# Fitting a minibinder to a deazaflavin-dependent oxidoreductase

A surface that mixes aromatic rings and aliphatic side chains with exposed backbone groups and an arginine poses a double problem. A partner must cover the nonpolar parts closely while compensating any polar group it shields from water. Here that surface belonged to a nitroreductase family deazaflavin-dependent oxidoreductase from Actinomycetes, and the partner was an 89-residue minibinder.

Target sequence: MQVARAIATVNKYVTNRVQGLWAWLIPPWAVVHHTGRTSGRAFRTPIVGFRTPQGFAIPMLYGPESQWVKNLVAAGGGEIQRGGKRYEFTGPRVISSSDITAKGIAGVYTRSAATALVGTIGRAV

Starting binder: QAGGMSVVVRDGLLILSLAGREPEVLPSAEALRERLRREAREAGLPPSNPPPQVAYESLVRQAREAARTGNRAAFEQIREDLAMLARAV

The predicted pose of the binder on its target:
Amino acid sequence: MQVARAIATVNKYVTNRVQGLWAWLIPPWAVVHHTGRTSGRAFRTPIVGFRTPQGFAIPMLYGPESQWVKNLVAAGGGEIQRGGKRYEFTGPRVISSSDITAKGIAGVYTRSAATALVGTIGRAV
Amino acid sequence: QAGGMSVVVRDGLLILSLAGREPEVLPSAEALRERLRREAREAGLPPSNPPPQVAYESLVRQAREAARTGNRAAFEQIREDLAMLARAV
């Protein structure tokens, strides 16, 4: 009993301290694959993304001048890796977060950024 | 203890168990923190502030601006957003 109680106490303490790191490994986490518009190199950028009535929305948490946004727009798309699958991502456009319909945690992330990149998520590849 | 992670303290050491991996013996909470940071990097998470922290900081800035300009409706929405974000992480 005392050993089990001690383990539960340490697990609670450690979990509370590191749970923020683990939350990143679970949805809405995704990775965009994009091509450098000058270099032609392949890049991977972690993002959060949500299905919305306006399309698959990626809040621009790190600002509108991010290279991955410019690369996707210039190429007319890329790929989204999500939930262990890869999807074609097409027609990317930057829109104001105020034009996105999102509720719950998706709404929170969307409202935390001024803009989002929105596009069509296609068939799994 | 969510999602197949557990930590057991034994003889002053931390035993980290991740689903599908061998148990790892770690000498301290600091070592555990660094090990989990490495796991996050291998999963493709950014090396900078994680998305929940970036969102939190942005919402706090927006709340301060709403208070400064007297935008009560925006301030109340941001308060609810901060509360929801805190519960989610």
């Amino acid at each position: 009993m005392q050993v089990a109680r001690a383990i539960a106490t340490v697990n609670k303490y450690v979990t509370n301290r590191v749970q923020g790191l683990w939350a990143w490994l679970i949805p809405p986490w995704a990775v965009v694959h994009h091509t450098g518009r000058t270099s032609g190199r392949a890049f991977r950028t972690p993002i959060v993304g949500f299905r919305t009535p306006q399309g698959f929305a990626i809040p621009m948490l790190y600002g509108p001048e991010s290279q991955w946004v410019k690369n996707l727009v210039a190429a007319g798309g890329g790929e989204i890796q999500r939930g262990g699958k890869r999807y074609e991502f097409t027609g990317p456009r930057v829109i104001s977060s105020s034009d996105i319909t999102a509720k719950g945690i998706a709404g929170v992330y969307t409202r935390s950024a001024a803009t989002a990149l929105v596009g069509t998520i296609g068939r799994a590849v | 203890q969510a999602g197949g992670m557990s930590v057991v303290v034994r003889d002053g050491l931390l035993i980290l168990s991740l689903a599908g991996r061998e148990p790892e013996v770690l000498p301290s909470a600091e070592a555990l923190r660094e090990r989990l940071r490495r796991e996050a990097r291998e999963a493709g998470l950014p090396p900078s502030n994680p998305p929940p922290q970036v969102a939190y900081e942005s919402l706090v800035r927006q709340a301060r601006e709403a208070a400064r300009t007297g935008n009560r409706a925006a301030f109340e929405q941001i308060r609810e957003d901060l509360a929801m974000l805190a519960r989610a992480v």

All structures and outcomes below were computed rather than measured, and real binding may differ. Each trial introduced mutations into the parent, the best design up to that point. Residues belong to the binder unless identified as the target's.

## 1. Positions 5, 45 and 81

The mutations were M to V at position 5, L to I at 45 and D to I at 81. M5, on the first strand, touched target W22, and the loop residue L45 touched target W24 and W29. D81, in helix 3, lay against target V108 and formed a salt bridge with target R111.

One would expect this variant to bind more weakly than the parent. It could not be placed reliably on the target. Losing the salt bridge may have contributed, though no mutation was isolated.

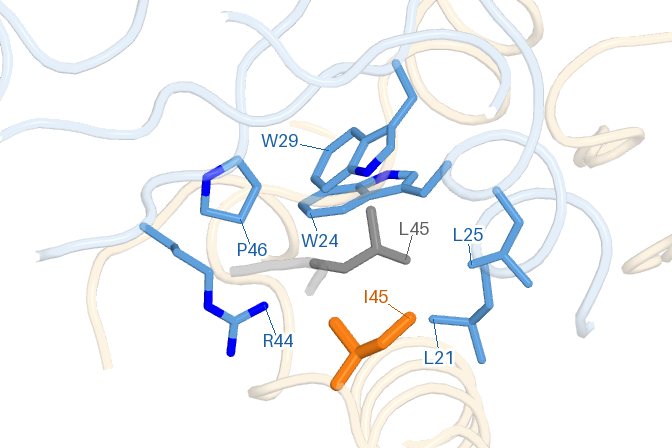
L to I at position 45, overlaid on the parent's pose near target W24 and W29, with the old side chain gray, the new one orange and target residues blue. The close-ups each come from a single predicted structure, whose polar contacts are dashed; a bond that most other predictions lack is treated as absent in the text.

## 2. Positions 5, 52 and 55

This trial combined M to A at position 5 with P to G at 52 and A to V at 55, both in helix 2. M5 touched target W22, P52 grazed target W24 and Y109, and A55 rested on target Y109.

The variant plausibly bound worse, according to the prediction. Its position was uncertain; glycine may have loosened the helix, or valine crowded the tyrosine.

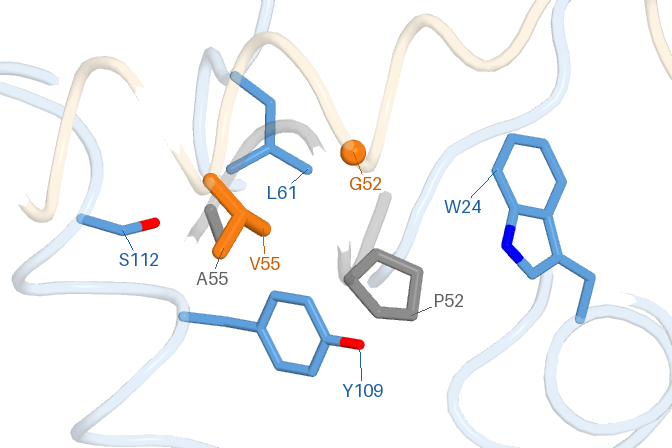
A to V at position 55 and P to G at 52, overlaid on the parent's pose near target W24 and Y109.

## 3. Position 84

M to A at position 84 shortened a helix 3 side chain that spanned target G104, I105 and V108.

Built from the parent, this variant was predicted to be the weaker binder. No dependable pose emerged, probably because a methyl group could not cover the same nonpolar patch.

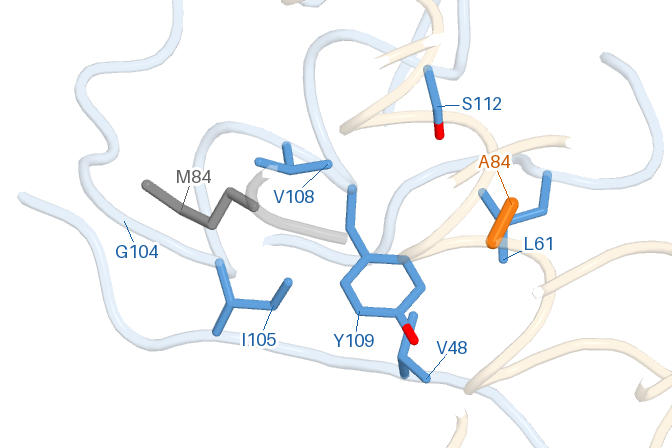
M to A at position 84, overlaid on the parent's pose near target G104, I105 and V108.

## 4. Positions 39, 54 and 81

The mutations were E to L at position 39, V to H at 54 and D to Q at 81. E39, in helix 1, grazed target L25; V54, in helix 2, touched target L61 and Y62; and D81 paired with target R111.

The computed affinity declined, and the binding geometry was unresolved. Removing the charge at 81 was again one possible cause among several.

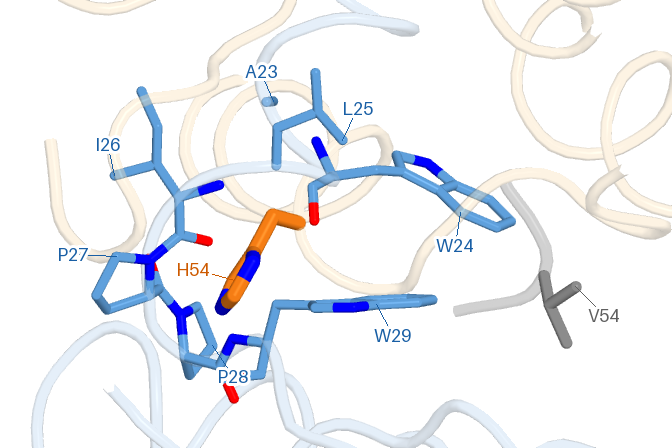
V to H at position 54, overlaid on the parent's pose, with target W24, L25 and W29.

## 5. Position 50

P to V at position 50 replaced a ring at the start of helix 2 that rested on target W24.

Modelling suggested roughly unchanged binding, and the parent was retained. The binder shifted so that V50 met target Y62, while N49 lost its backbone hydrogen bond to that tyrosine and P51 left target L61. Gains and losses apparently balanced.

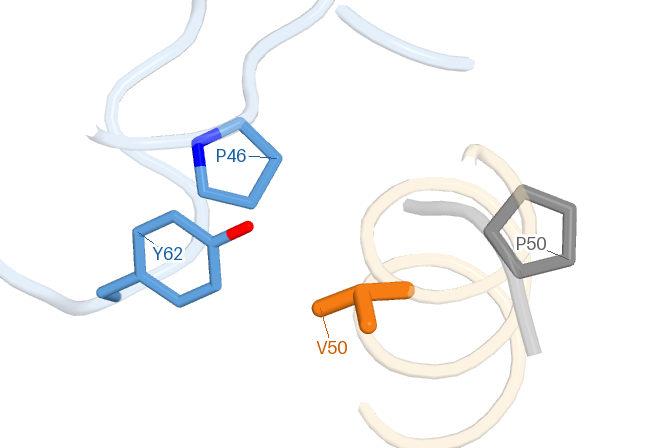
P to V at position 50 near target P46 and Y62, with the parent overlaid on the new pose.

## 6. Position 51

P to A at position 51 trimmed a helix 2 residue that touched target W24, W29, V48 and L61.

One would expect this variant to bind far more tightly, and it became the parent. The binder adopted a different pose, with A51 against target V48 alone, P52 on target W29 and L45 out of steady contact. The smaller residue may have let the whole helix seat better, even though it touched less itself.

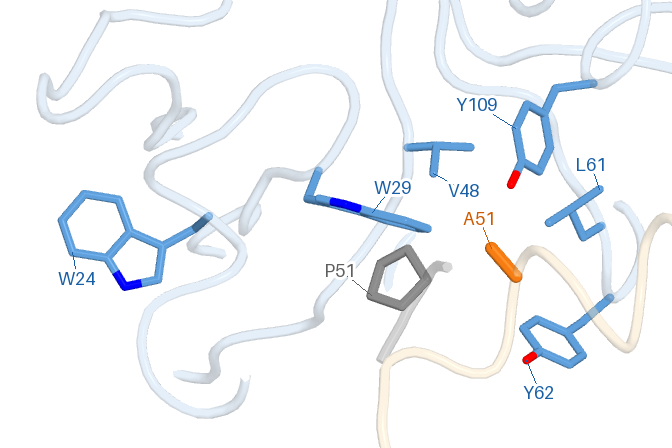
P to A at position 51, with target W24, W29, V48 and L61.

## 7. Positions 45, 52 and 54

The mutations were L to E at position 45, P to Y at 52 and V to L at 54. L45 had no steady partner, P52 touched target W29, and V54 touched target L61 and Y62.

As modelled, the variant plausibly bound far worse. It found no reliable placement, perhaps because a tyrosine ring exceeded the space that proline had filled, although the other mutations could also have mattered.

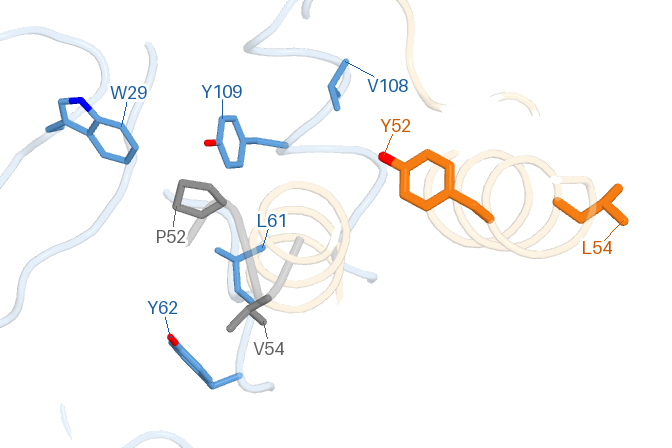
V to L at position 54 and P to Y at 52, overlaid on the parent's pose near target W29, L61 and Y62.

## 8. Position 77

Q to E at position 77 put a negative charge on a helix 3 residue lying against target R111.

Of the two designs, the variant was predicted to be the weaker binder. E77 kept the contact and added a salt bridge to that arginine, so the contacts did not explain the result. In general, an exposed ion pair need not repay the cost of stripping water from its charges.

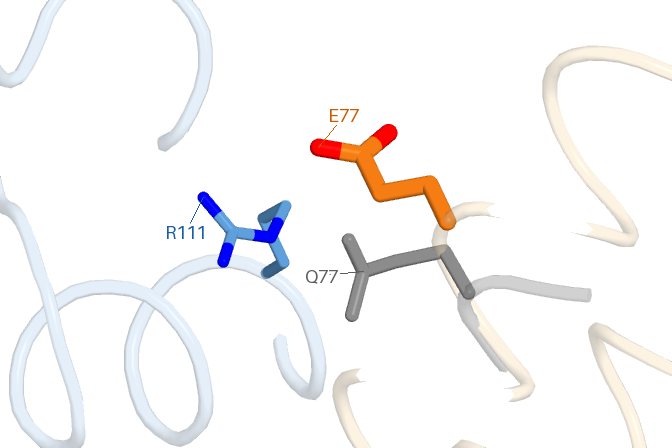
Q to E at position 77, beside target R111.

## 9. Position 55

A to E at position 55 replaced the methyl group resting on target Y109 with a longer, acidic side chain.

The predicted affinity declined steeply, with no well-defined complex. Glutamate was probably too large and too costly to bury against the ring.

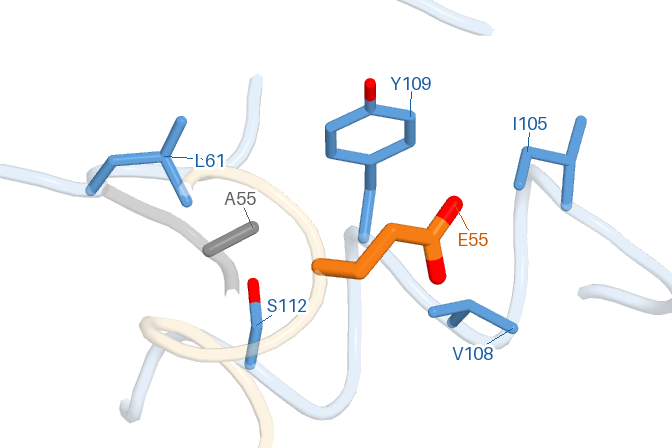
A to E at position 55, overlaid on the parent's pose near target L61, V108 and Y109.

## 10. Position 55

A to S at position 55 added a hydroxyl to the same methyl group facing target Y109.

Modelling suggested much poorer binding and gave no trustworthy pose. Because serine is only slightly larger than alanine, the position appeared sensitive to polarity or to even minimal extra bulk.

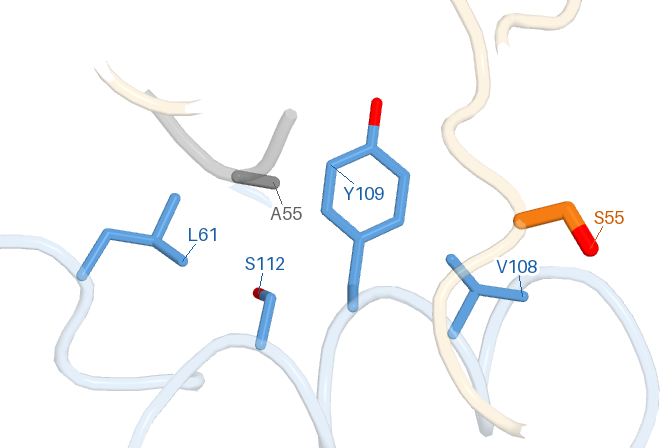
A to S at position 55, overlaid on the parent's pose near target L61 and Y109.

## 11. Position 52

P to N at position 52 exchanged the ring lying on target W29 for a polar amide.

One would expect weaker binding than the parent's. N52 formed a hydrogen bond with target Y109, but the binder shifted: P50 left target Y62, A51 left target V48, and Q62 lost its hydrogen bond to the backbone of target S112. The new bond seemingly did not repay those losses.

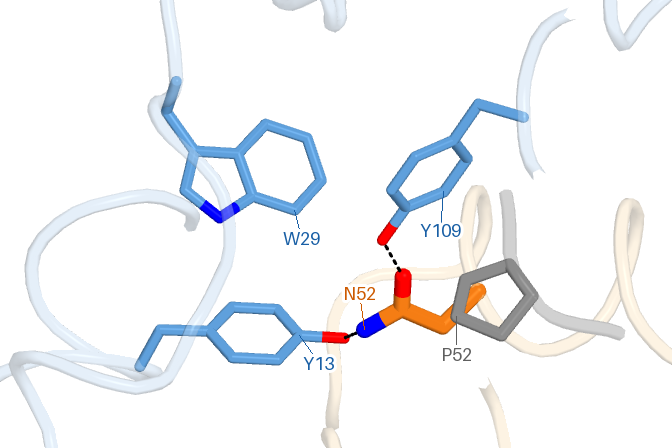
P to N at position 52, with target Y13, W29 and Y109.

## 12. Positions 51, 55 and 61

Helix 2 received A to E at position 51, A to V at 55 and R to E at 61. A51 touched target V48, A55 touched target Y109, and R61 had no consistent contact.

The modelled variant plausibly bound much worse, and its orientation was uncertain. Enlarging both alanines may have held the helix away from the surface.

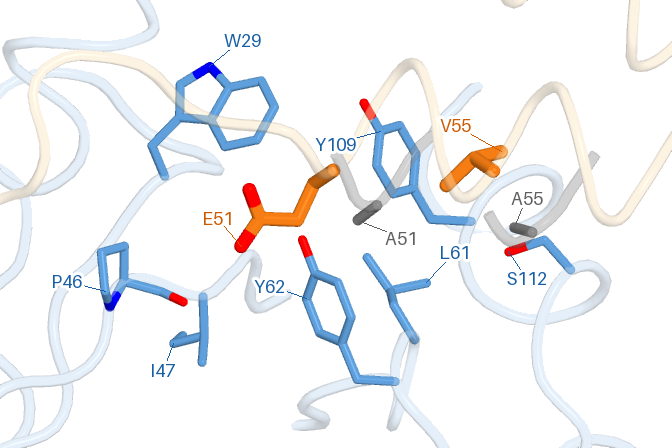
A to E at position 51 and A to V at 55, with target W29, L61 and Y109.

## 13. Positions 46, 51 and 59

The mutations were P to M at position 46, A to I at 51 and L to S at 59. The loop residue P46 had no steady partner, whereas A51 touched target V48 and L59, farther along helix 2, touched target S112.

This variant was predicted to be by far the weaker binder, and it lacked a dependable pose. Crowding at 51, lost packing at 59 and a looser loop were all possible causes.

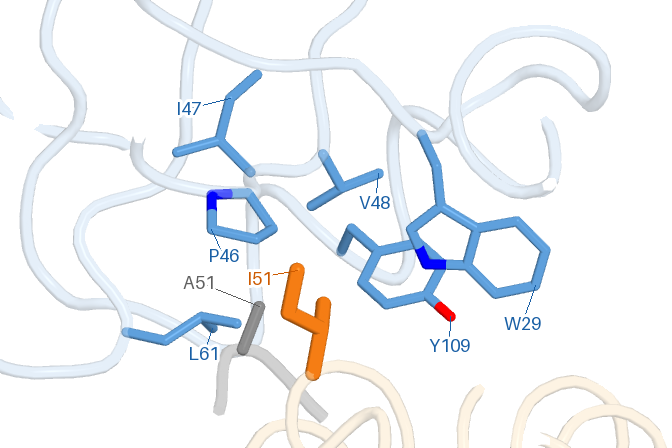
A to I at position 51, with target W29, V48 and L61.

## 14. Position 45

L to W at position 45 enlarged a loop residue that made no steady target contact.

The computed affinity fell sharply. W45 only brushed target A23, while the binder shifted and L85, in helix 3, lost contact with target V108. The indole may have displaced the binder without gaining useful packing.

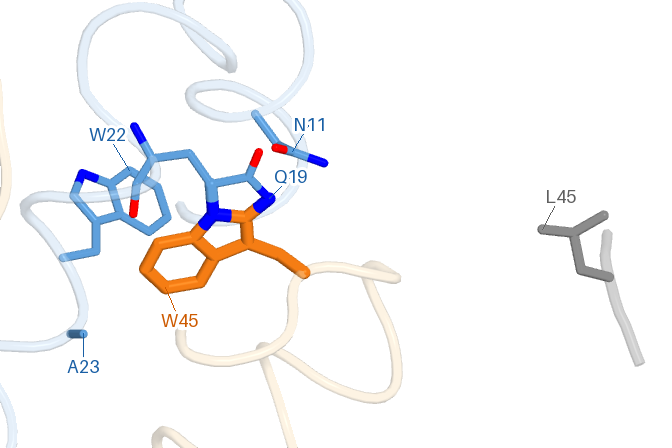
L to W at position 45 near target W22 and A23, with the parent overlaid on the new pose.

## 15. Position 49

N to Q at position 49 lengthened a loop residue that lay against target W29 and P46.

The calculation suggested far poorer binding and left the pose unresolved. Since the amide was conserved, its reach probably mattered, either for fitting the target or for organizing the start of helix 2.

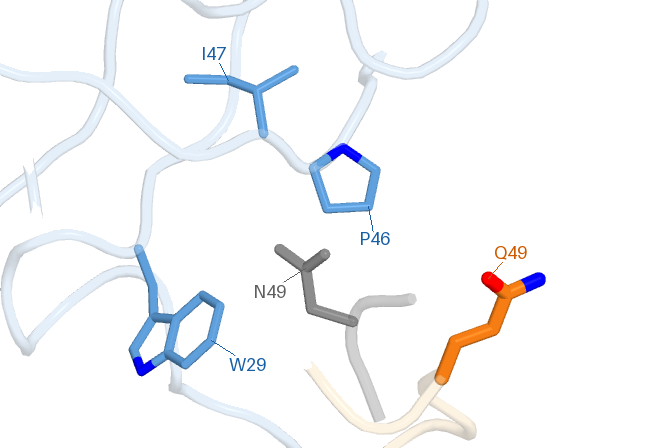
N to Q at position 49, overlaid on the parent's pose near target W29, P46 and I47.

## 16. Positions 43, 54 and 62

The mutations were A to R at position 43, V to P at 54 and Q to K at 62. A43, in helix 1, had no steady contact; V54 touched target L61 and Y62; and Q62, in helix 2, hydrogen-bonded to the backbone of target R111 and S112.

One would expect this variant to bind far more weakly. No reliable complex emerged. Proline may have distorted the helix, or lysine failed to replace the amide's bonds.

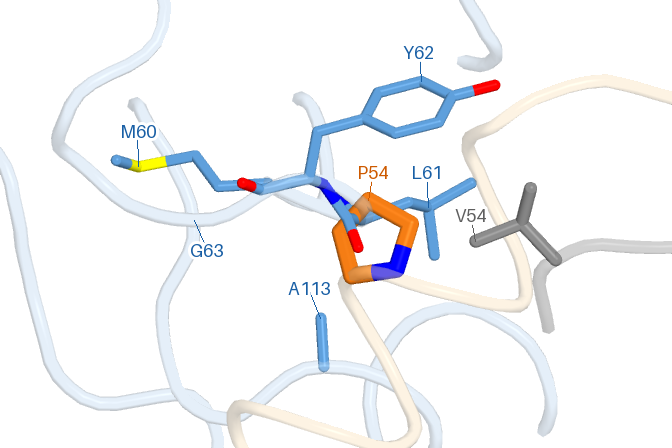
V to P at position 54, overlaid on the parent's pose near target L61 and Y62.

## 17. Positions 43, 62 and 81

This trial combined A to L at position 43, Q to I at 62 and D to E at 81. A43 lacked a steady partner, Q62 bonded to the target backbone, and D81 engaged target V108 and R111.

By prediction, the variant plausibly bound far worse, and its placement was uncertain. An isoleucine side chain cannot form hydrogen bonds, and glutamate moves the charge outward; either could have contributed.

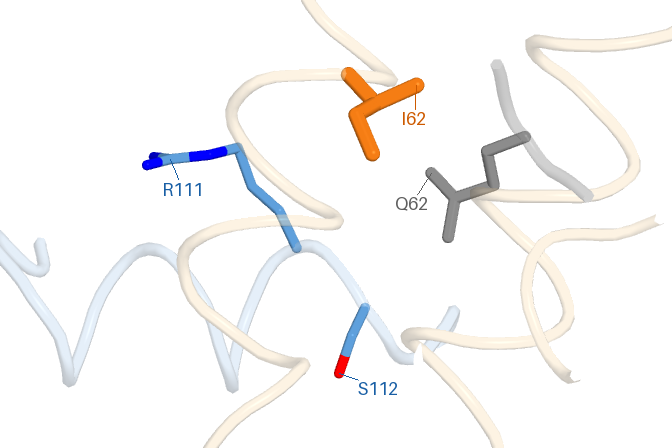
Q to I at position 62, overlaid on the parent's pose near target R111 and S112.

## 18. Positions 43, 54 and 77

The mutations were A to R at position 43, V to K at 54 and Q to R at 77. A43 had no steady contact, V54 touched target L61 and Y62, and Q77 lay against target R111.

The variant was predicted to be the stronger binder and replaced the parent. R43 grazed target N16, G20 and L21, and K54 lay on target Y62. A55 gained contact with target L61, while L85 left target V108. Lysine's long chain may have suited the aromatic ring, but R77 sat near the like charge of target R111, and no mutation could be credited alone.

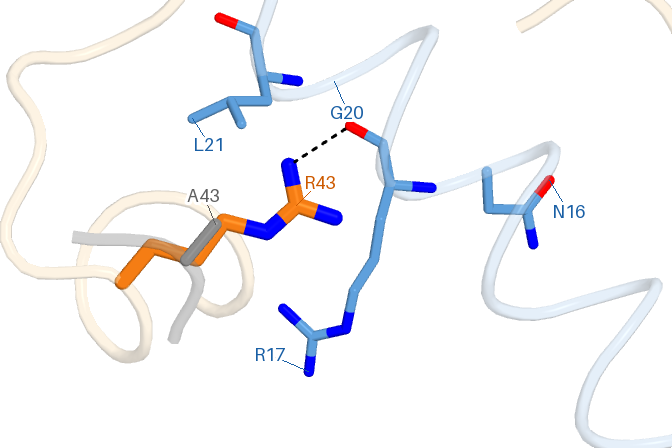
A to R at position 43 near target N16, G20 and L21, with the parent overlaid on the new pose.

## What the target asked of a binder

The best design came from trial 18 and was predicted to bind far better than the starting one. It carried P to A at position 51, A to R at 43, V to K at 54 and Q to R at 77.

Final binder: QAGGMSVVVRDGLLILSLAGREPEVLPSAEALRERLRREARERGLPPSNPAPQKAYESLVRQAREAARTGNRAAFERIREDLAMLARAV

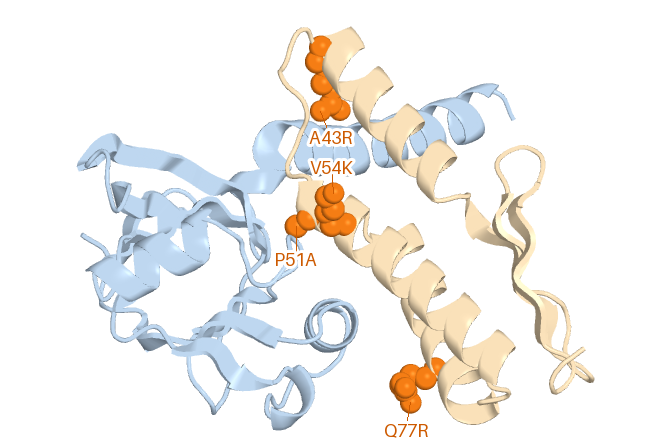
The final complex, with the target pale blue, the binder pale orange and side chains that differ from the start as orange spheres.

The predictions favored compact, nonpolar residues on helix 2: A51 against target V48, P52 against target W29, and A55 against target L61 and Y109. On helix 3 they favored the longer reach of M84 across target G104, I105 and V108, accompanied by L85 and A88.

Around this core, they favored keeping N49, which hydrogen-bonded to the backbone of target I47. They also favored Q62, bonded to the backbone of target R111 and S112, and D81, paired with target R111, though these two were changed only in combinations. R43, K54 and R77 were supported only as a set.

The predictions argued against larger or polar residues at 55, tryptophan at 45, glutamine at 49, asparagine at 52 and combinations that enlarged 51. They also disfavored glutamate at 77, despite its complementary charge.